The target is Carrier domain-containing protein.

Target sequence: MSLSKDELIRYIRSELNIDTVLEGDTELFSTGMLDSVAMVGLISFVEQHAGVRVQPGDVTLENFDSVDAILAYVQSLD

Starting minibinder sequence: NEAEERAVKVFLLFKAGGIVMALLNVSRFSDEQILAKLEDVMKDAKELVELTGNKNAKKLYEIVEKLYKEFKKGNKKEVEKIRKEIEKFMEELQ

Structure prediction before any mutation:
């Protein structure tokens, strides 16, 4: 399965209650926009919709601090 | 649901692993830095218990609360025992 940029942005806006326009490089956690508990929801969504297994050691800002980073990380798991 | 349970597991393993790594490198951190890391994990674990009722989040909270108290006391032997308890928690969670 694959995860599209639009699906991920829609999830973040709708389910994590972000009402601003999100670009692919918008910083999600380093700016405090999303909290650590939101990370649980994001991991769940990514695993479910992309059909991947997120390893605990991969839960880093490098991999999760933007929509573009998350999509690149998911693609690397193919 | 299964997806939520897995996401909580991944998150708890991440937070617990961070504690173990910090304790194995305790000379590189101030006591205040270590206590702040423990407080962060307690906050996150408590929020997950309140939102999900997850038993493993509750278990991690209780272990880390004990660690916090013993670290503040300077009880190095007990801190070492609790670090091993966290490692066992991580192993059982996987």
């Amino acid at each position: 399965m694959s995860l599209s940029k639009d699906e991920l942005i829609r999830y973040i806006r709708s389910e994590l209650n972000i009402d601003t326009v999100l670009e692919g490089d918008t910083e999600l956690f380093s700016t405090g926009m999303l909290d650590s508990v939101a990370m649980v929801g994001l991991i769940s969504f990514v695993e479910q919709h992309a059909g991947v297994r997120v390893q605990p050691g991969d839960v880093t800002l490098e991999n999760f601090d933007s929509v573009d980073a998350i999509l690149a990380y998911v693609q690397s798991l193919d | 649901n299964e997806a939520e349970e897995r996401a909580v597991k991944v998150f708890l393993l991440f937070k617990a692993g961070g504690i173990v790594m910090a304790l194995l490198n305790v000379s590189r951190f101030s006591d205040e830095q270590i206590l702040a890391k423990l407080e962060d994990v307690m906050k996150d674990a408590k929020e997950l218990v309140e939102l999900t009722g997850n038993k493993n989040a509750k278990k991690l909270y209780e272990i880390v609360e004990k660690l916090y108290k013993e670290f503040k006391k300077g009880n190095k032997k007990e801190v070492e025992k609790i670090r091993k308890e966290i490692e066992k928690f991580m192993e059982e969670l996987q």

All structures described here are computed, and every effect on binding is inferred from these models rather than measured.

## Variant 1

The binder receives p.Phe14Tyr in helix 1 and p.Leu51Lys in helix 2. The starting design cannot be placed reliably on the target, so the original contacts are unknown. The variant ranks far better and becomes the parent sequence. Tyr14 rests against target Pro56 and Val59, hydrogen bonding to the latter's backbone, while Lys51 meets target Val37. A polar residue may suit position 51 better than leucine, but the two contributions cannot be separated here.

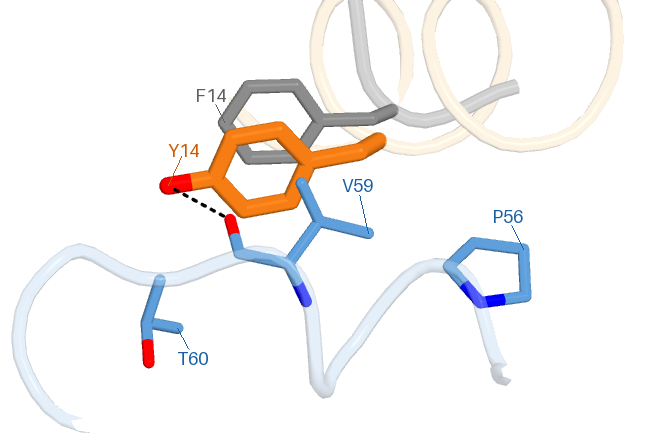
Binder p.Phe14Tyr, with the old side chain in gray, the new one in orange, and target Pro56, Val59 and Thr60 in blue. These views use one predicted model apiece and draw its polar contacts as dashes; the text counts only contacts that most of the models share.

## Variant 2

Next, p.Val8Ile enlarges a helix 1 residue touching target Val40, and p.Lys51Ser shortens the residue beside target Val37. The pair is predicted to be beneficial, and both mutations are carried forward. Ile8 and Ser51 keep the same partners, so the contacts alone do not explain the gain. Isoleucine may fill the space more closely, or serine may be easier to accommodate than a long, charged lysine.

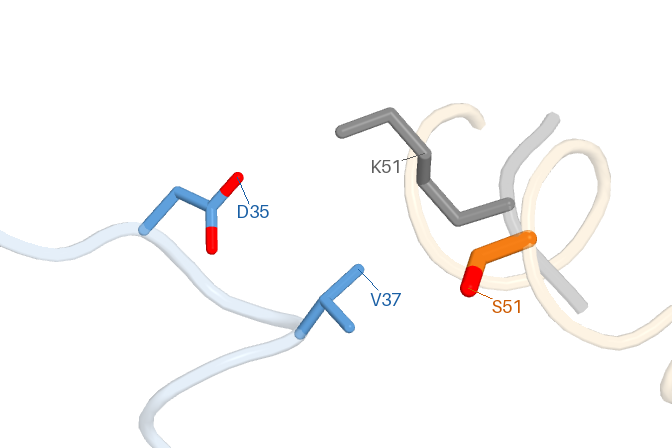
Binder p.Lys51Ser with target Asp35 and Val37.

## Variant 3

This variant combines p.Glu4Asp and p.Asp44Leu. In helix 1, Glu4 only grazes target Val40 and Ser44; in helix 2, Asp44 lies against target Ser36 and forms a backbone hydrogen bond with it. The result ranks far worse, and the parent sequence is retained. No reliable binding mode emerges. Leucine may be ill suited to the polar serine, or aspartate may weaken helix 1.

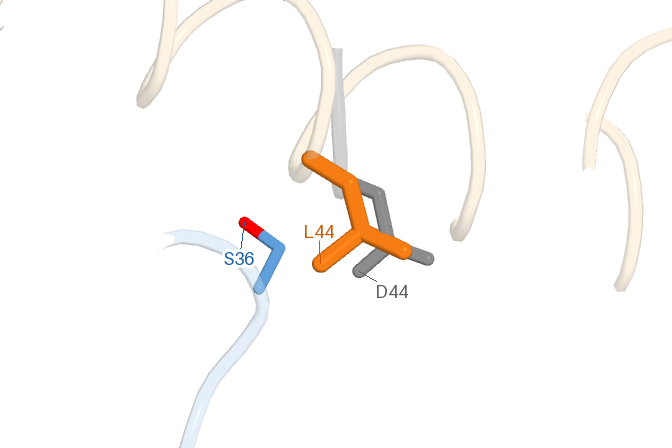
Binder p.Asp44Leu beside target Ser36.

## Variant 4

With p.Val10Tyr, an aromatic ring replaces a compact helix 1 side chain that contacts target Val54 and Pro56. The mutation is expected to reduce affinity greatly and is discarded. The binder's placement becomes uncertain, plausibly because tyrosine is too large for the space that valine occupies.

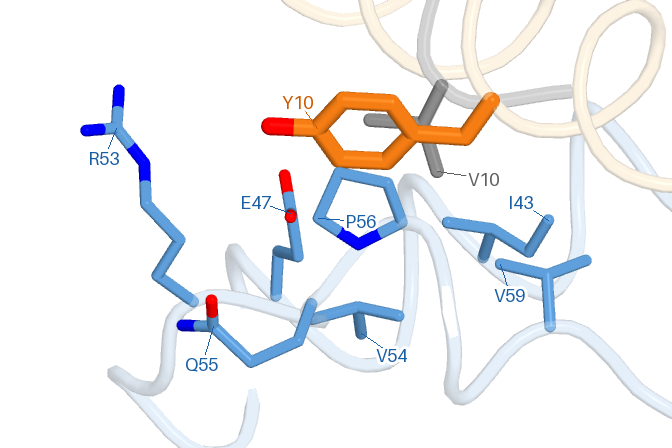
Binder p.Val10Tyr among target Ile43, Glu47, Arg53, Val54, Gln55, Pro56 and Val59.

## Variant 5

Two aromatic residues of helix 1 change through p.Phe11Val and p.Tyr14Phe. Phe11 lies across target Ser36, Met39 and Val40, while Tyr14 touches target Pro56, Val59 and Thr60 and hydrogen bonds to the Val59 backbone. The combination is predicted to be strongly deleterious and is not kept.

Val11 reaches only target Val40, and Phe14 only target Val59. Elsewhere, binder Val10 loses target Val54, and binder Glu47 loses its hydrogen bond to the backbone of target Ser36. These wider losses suggest a shifted interface, although this comparison cannot assign it to either mutation.

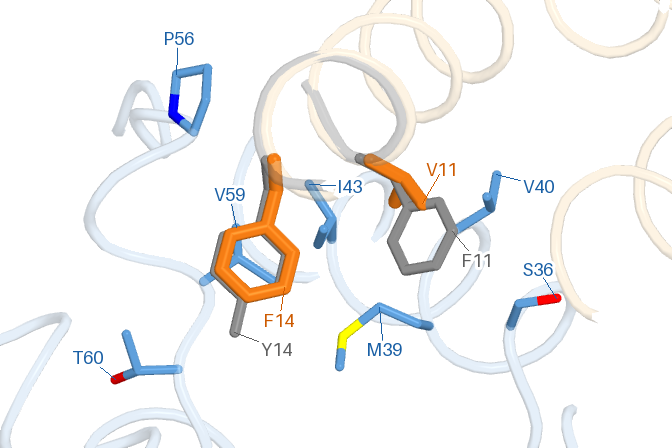
Binder p.Phe11Val and p.Tyr14Phe with target Ser36, Met39, Val40, Ile43, Pro56, Val59 and Thr60.

## Variant 6

Here p.Arg6Asp accompanies p.Phe11Asp, which replaces the ring over target Ser36, Met39 and Val40. Arg6, in helix 1, forms a salt bridge with target Glu47, hydrogen bonds to the backbone of target Val54, and lies against target Arg53 despite their like charges. Predicted binding is far worse, so the parent sequence stands. The complex cannot be modelled with confidence. Asp6 could repel target Glu47, and burying Asp11 against nonpolar residues would probably be costly.

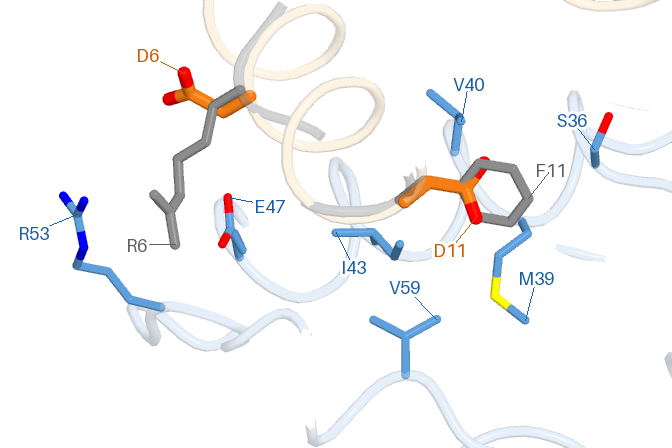
Binder p.Arg6Asp and p.Phe11Asp, overlaid on the parent pose, with target Ser36, Met39, Val40, Glu47 and Arg53.

## Variant 7

On its own, p.Tyr14Phe removes the hydroxyl from the ring that contacts target Pro56, Val59 and Thr60. The variant ranks better and becomes the parent sequence. Phe14 keeps these neighbours without the hydrogen bond to Val59. Ring packing therefore seems to matter more than that bond, which may not repay the cost of stripping water from the hydroxyl. The result also points to p.Phe11Val, alone or in combination, as the liability in variant 5.

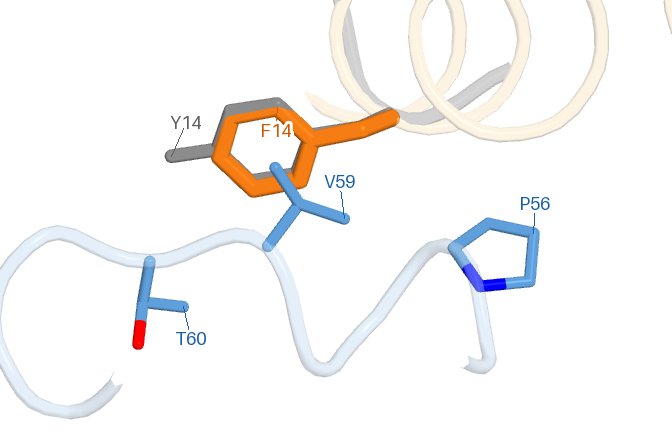
Binder p.Tyr14Phe with target Pro56, Val59 and Thr60.

## Variant 8

The mutations p.Phe11Glu and p.Leu48Pro involve both interface helices. Phe11 covers target Ser36, Met39 and Val40, and Leu48 in helix 2 meets target Val37 and Val40. Together the mutations are predicted to be very harmful, and neither is retained. No dependable contacts can be assigned. Glutamate brings charge to a largely nonpolar patch and proline interrupts helical hydrogen bonding, so either could be responsible.

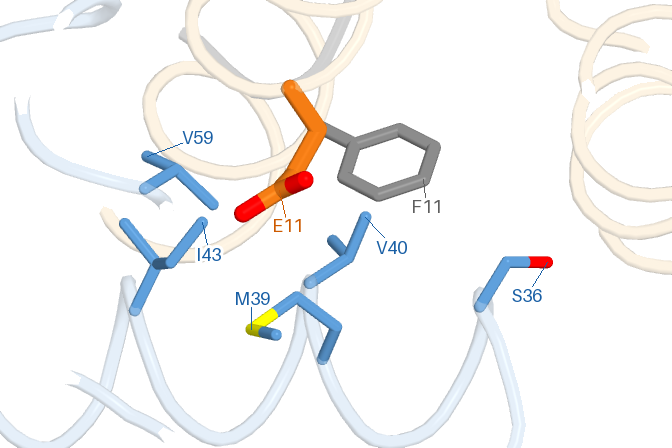
Binder p.Phe11Glu, overlaid on the parent pose, with target Ser36, Met39, Val40, Ile43 and Val59.

## Variant 9

Near the start of helix 1, p.Ala3Val enlarges a residue that touches target Gln48. This variant ranks worse, so alanine stays. Val3 keeps the contact and also reaches target Ser44, showing that an added contact need not improve a design. Its branched side chain may crowd the interface or support the helix less well.

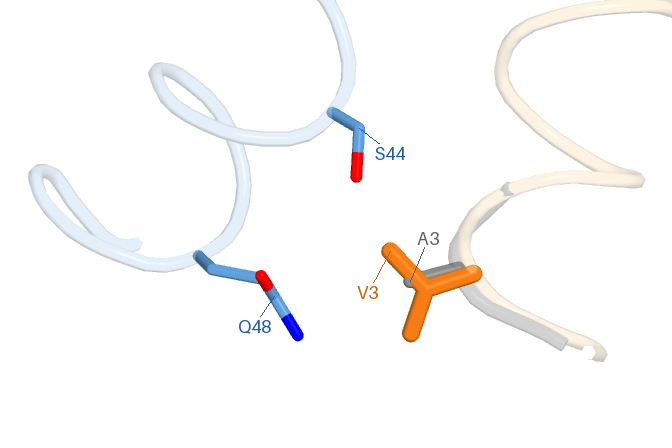
Binder p.Ala3Val beside target Ser44 and Gln48.

## Variant 10

In helix 2, p.Asp44Thr alters the residue that engages target Ser36 through packing and a backbone hydrogen bond. The change is expected to reduce affinity and is set aside. Thr44 preserves both interactions, leaving the loss unexplained by contacts. Aspartate's charge or shape may suit this position better, which would also be consistent with variant 3.

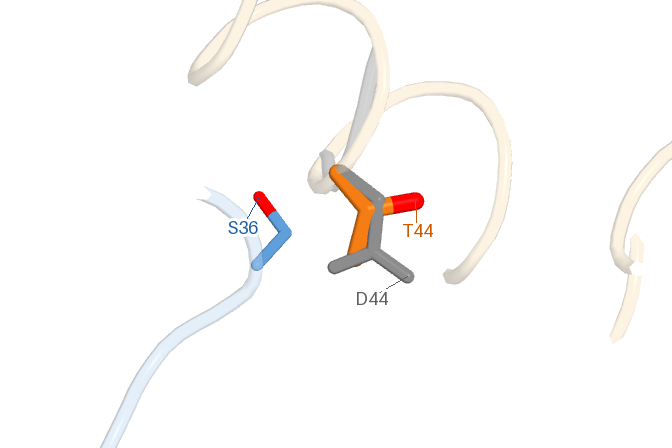
Binder p.Asp44Thr beside target Ser36.

## Variant 11

One helical turn separates p.Ala7Glu and p.Phe11Leu. Ala7 sits against target Val40, Ile43 and Ser44, next to the Phe11 contact with target Ser36, Met39 and Val40. The variant is predicted to bind far worse and is dropped. Its orientation on the target is unresolved. Glutamate may not fit where a methyl group sits, and leucine may not replace the broad face of a ring.

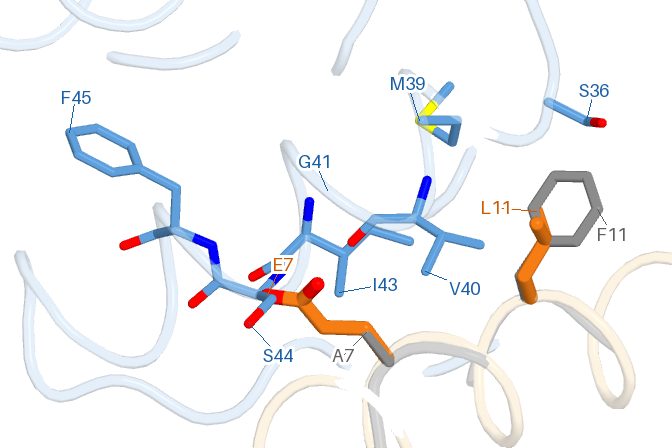
Binder p.Ala7Glu and p.Phe11Leu, overlaid on the parent pose, with target Ser36, Met39, Val40, Ile43 and Ser44.

## Variant 12

This variant pairs p.Arg6Asn with p.Leu48Lys. Arg6 engages target Glu47, Arg53 and Val54, while Leu48 leans on target Val37 and Val40. It ranks far worse, leaving the parent sequence unchanged. The model offers no trustworthy interface. Asparagine cannot form the salt bridge, and lysine would place a charge beside the valines; either effect may contribute.

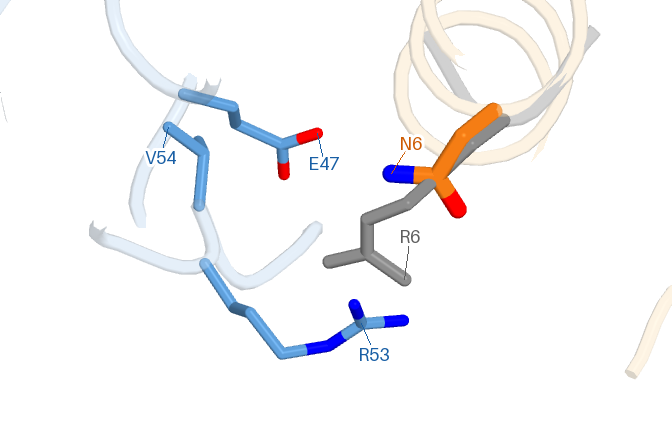
Binder p.Arg6Asn, overlaid on the parent pose, with target Glu47, Arg53 and Val54.

## Variant 13

With p.Arg6Lys and p.Phe11Met, the residue facing target Glu47, Arg53 and Val54 stays positive, and the one facing target Ser36, Met39 and Val40 stays hydrophobic. The pair is predicted to be strongly deleterious and is not adopted. No well-defined complex results. Charge and hydrophobicity alone thus appear insufficient: arginine's hydrogen-bonding geometry, phenylalanine's rigid ring, or both may be needed.

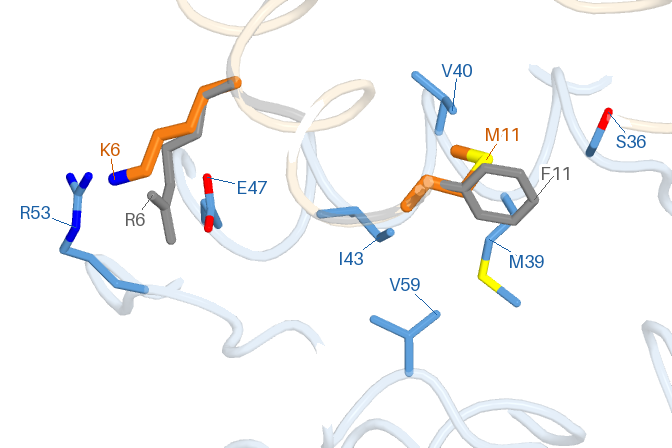
Binder p.Arg6Lys and p.Phe11Met, overlaid on the parent pose, with target Ser36, Met39, Val40, Glu47 and Arg53.

## Variant 14

Here p.Arg6Glu reverses the charge beside target Glu47, Arg53 and Val54, and p.Phe11Tyr adds a hydroxyl to the ring on target Ser36, Met39 and Val40. A large reduction in affinity is expected, and the parent sequence is kept. The binder cannot be positioned reliably. Charge repulsion and burial of the hydroxyl are both possible causes.

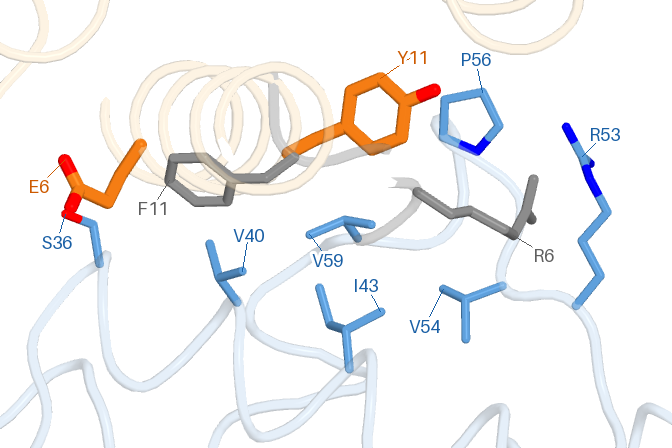
Binder p.Arg6Glu and p.Phe11Tyr with target Ser36, Val40, Ile43, Arg53, Val54, Pro56 and Val59.

## Variant 15

The single mutation p.Arg6Glu replaces the arginine that pairs with target Glu47, touches target Arg53 and bonds to the backbone of target Val54. It ranks far worse and is rejected. Again no credible binding mode appears, probably because attraction to Glu47 turns into repulsion that nearby Arg53 does not offset. Since this mutation suffices for a large loss, variant 14 says little about tyrosine at position 11.

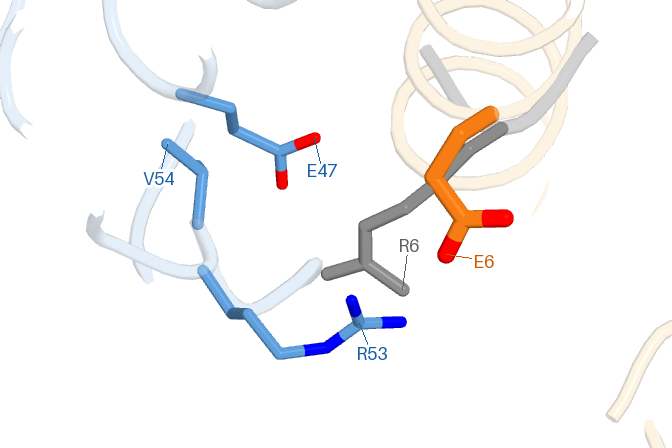
Binder p.Arg6Glu, overlaid on the parent pose, with target Glu47, Arg53 and Val54.

## Variant 16

In this variant, p.Val10Asp joins p.Arg6Glu. In the parent sequence, Val10 nestles among target Ile43, Val54 and Pro56, and Arg6 engages target Glu47, Arg53 and Val54. The combination is predicted to be very harmful and is not carried forward. Its contacts cannot be established. Aspartate is probably a poor match for this hydrophobic surface, but the charge reversal alone could account for the result.

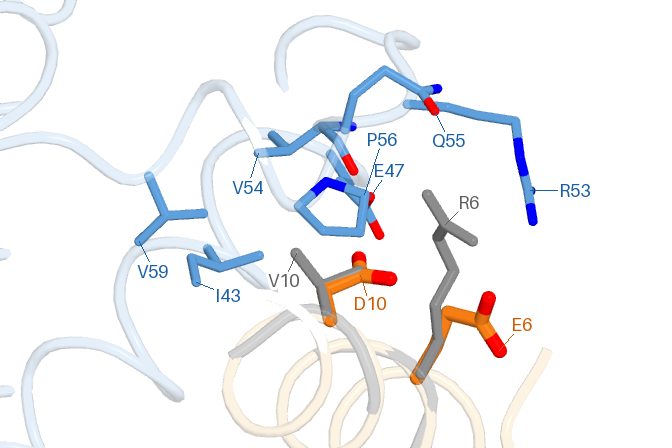
Binder p.Arg6Glu and p.Val10Asp, overlaid on the parent pose, with target Ile43, Glu47, Arg53, Val54 and Pro56.

## The resulting design

Variant 7 is the best design overall and ranks far better than the start, with a confidently predicted interface. Because position 14 returns to phenylalanine, its only net mutations are p.Val8Ile and p.Leu51Ser.

Final sequence: NEAEERAIKVFLLFKAGGIVMALLNVSRFSDEQILAKLEDVMKDAKELVESTGNKNAKKLYEIVEKLYKEFKKGNKKEVEKIRKEIEKFMEELQ

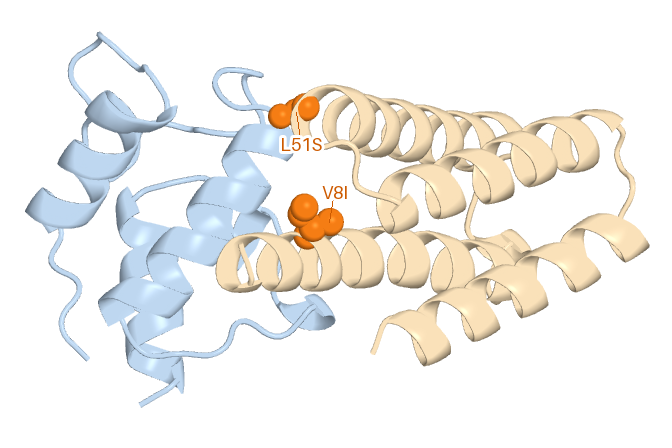
The whole final complex, with the target in pale blue, the binder in pale orange, and side chains that differ from the start as orange spheres.

The predictions favor a binder that covers target Val37, Met39, Val40, Ile43, Val54, Pro56 and Val59 with closely fitted nonpolar side chains. On helix 1, this means small alanines at positions 3 and 7, a compact valine at 10, and phenylalanines at 11 and 14, supported by Ile8 on target Val40 and Leu13 on target Pro56. Helix 2 adds hydrophobic Leu48 and small, polar Ser51 at target Val37. The preferences at positions 7, 8, 48 and 51 rest only on paired mutations, that at 11 is indirect, and Leu13 is untested.

The favored polar contacts are binder Arg6 with target Glu47 and the Val54 backbone, and binder Asp44 and the untested binder Glu47 with target Ser36. The predictions argue against a negative charge at position 6, extra bulk at 3 or 10, a ring hydroxyl at 14 and threonine at 44. More tentatively, they disfavor a smaller side chain at 11, proline at 48, and charged residues within the hydrophobic face.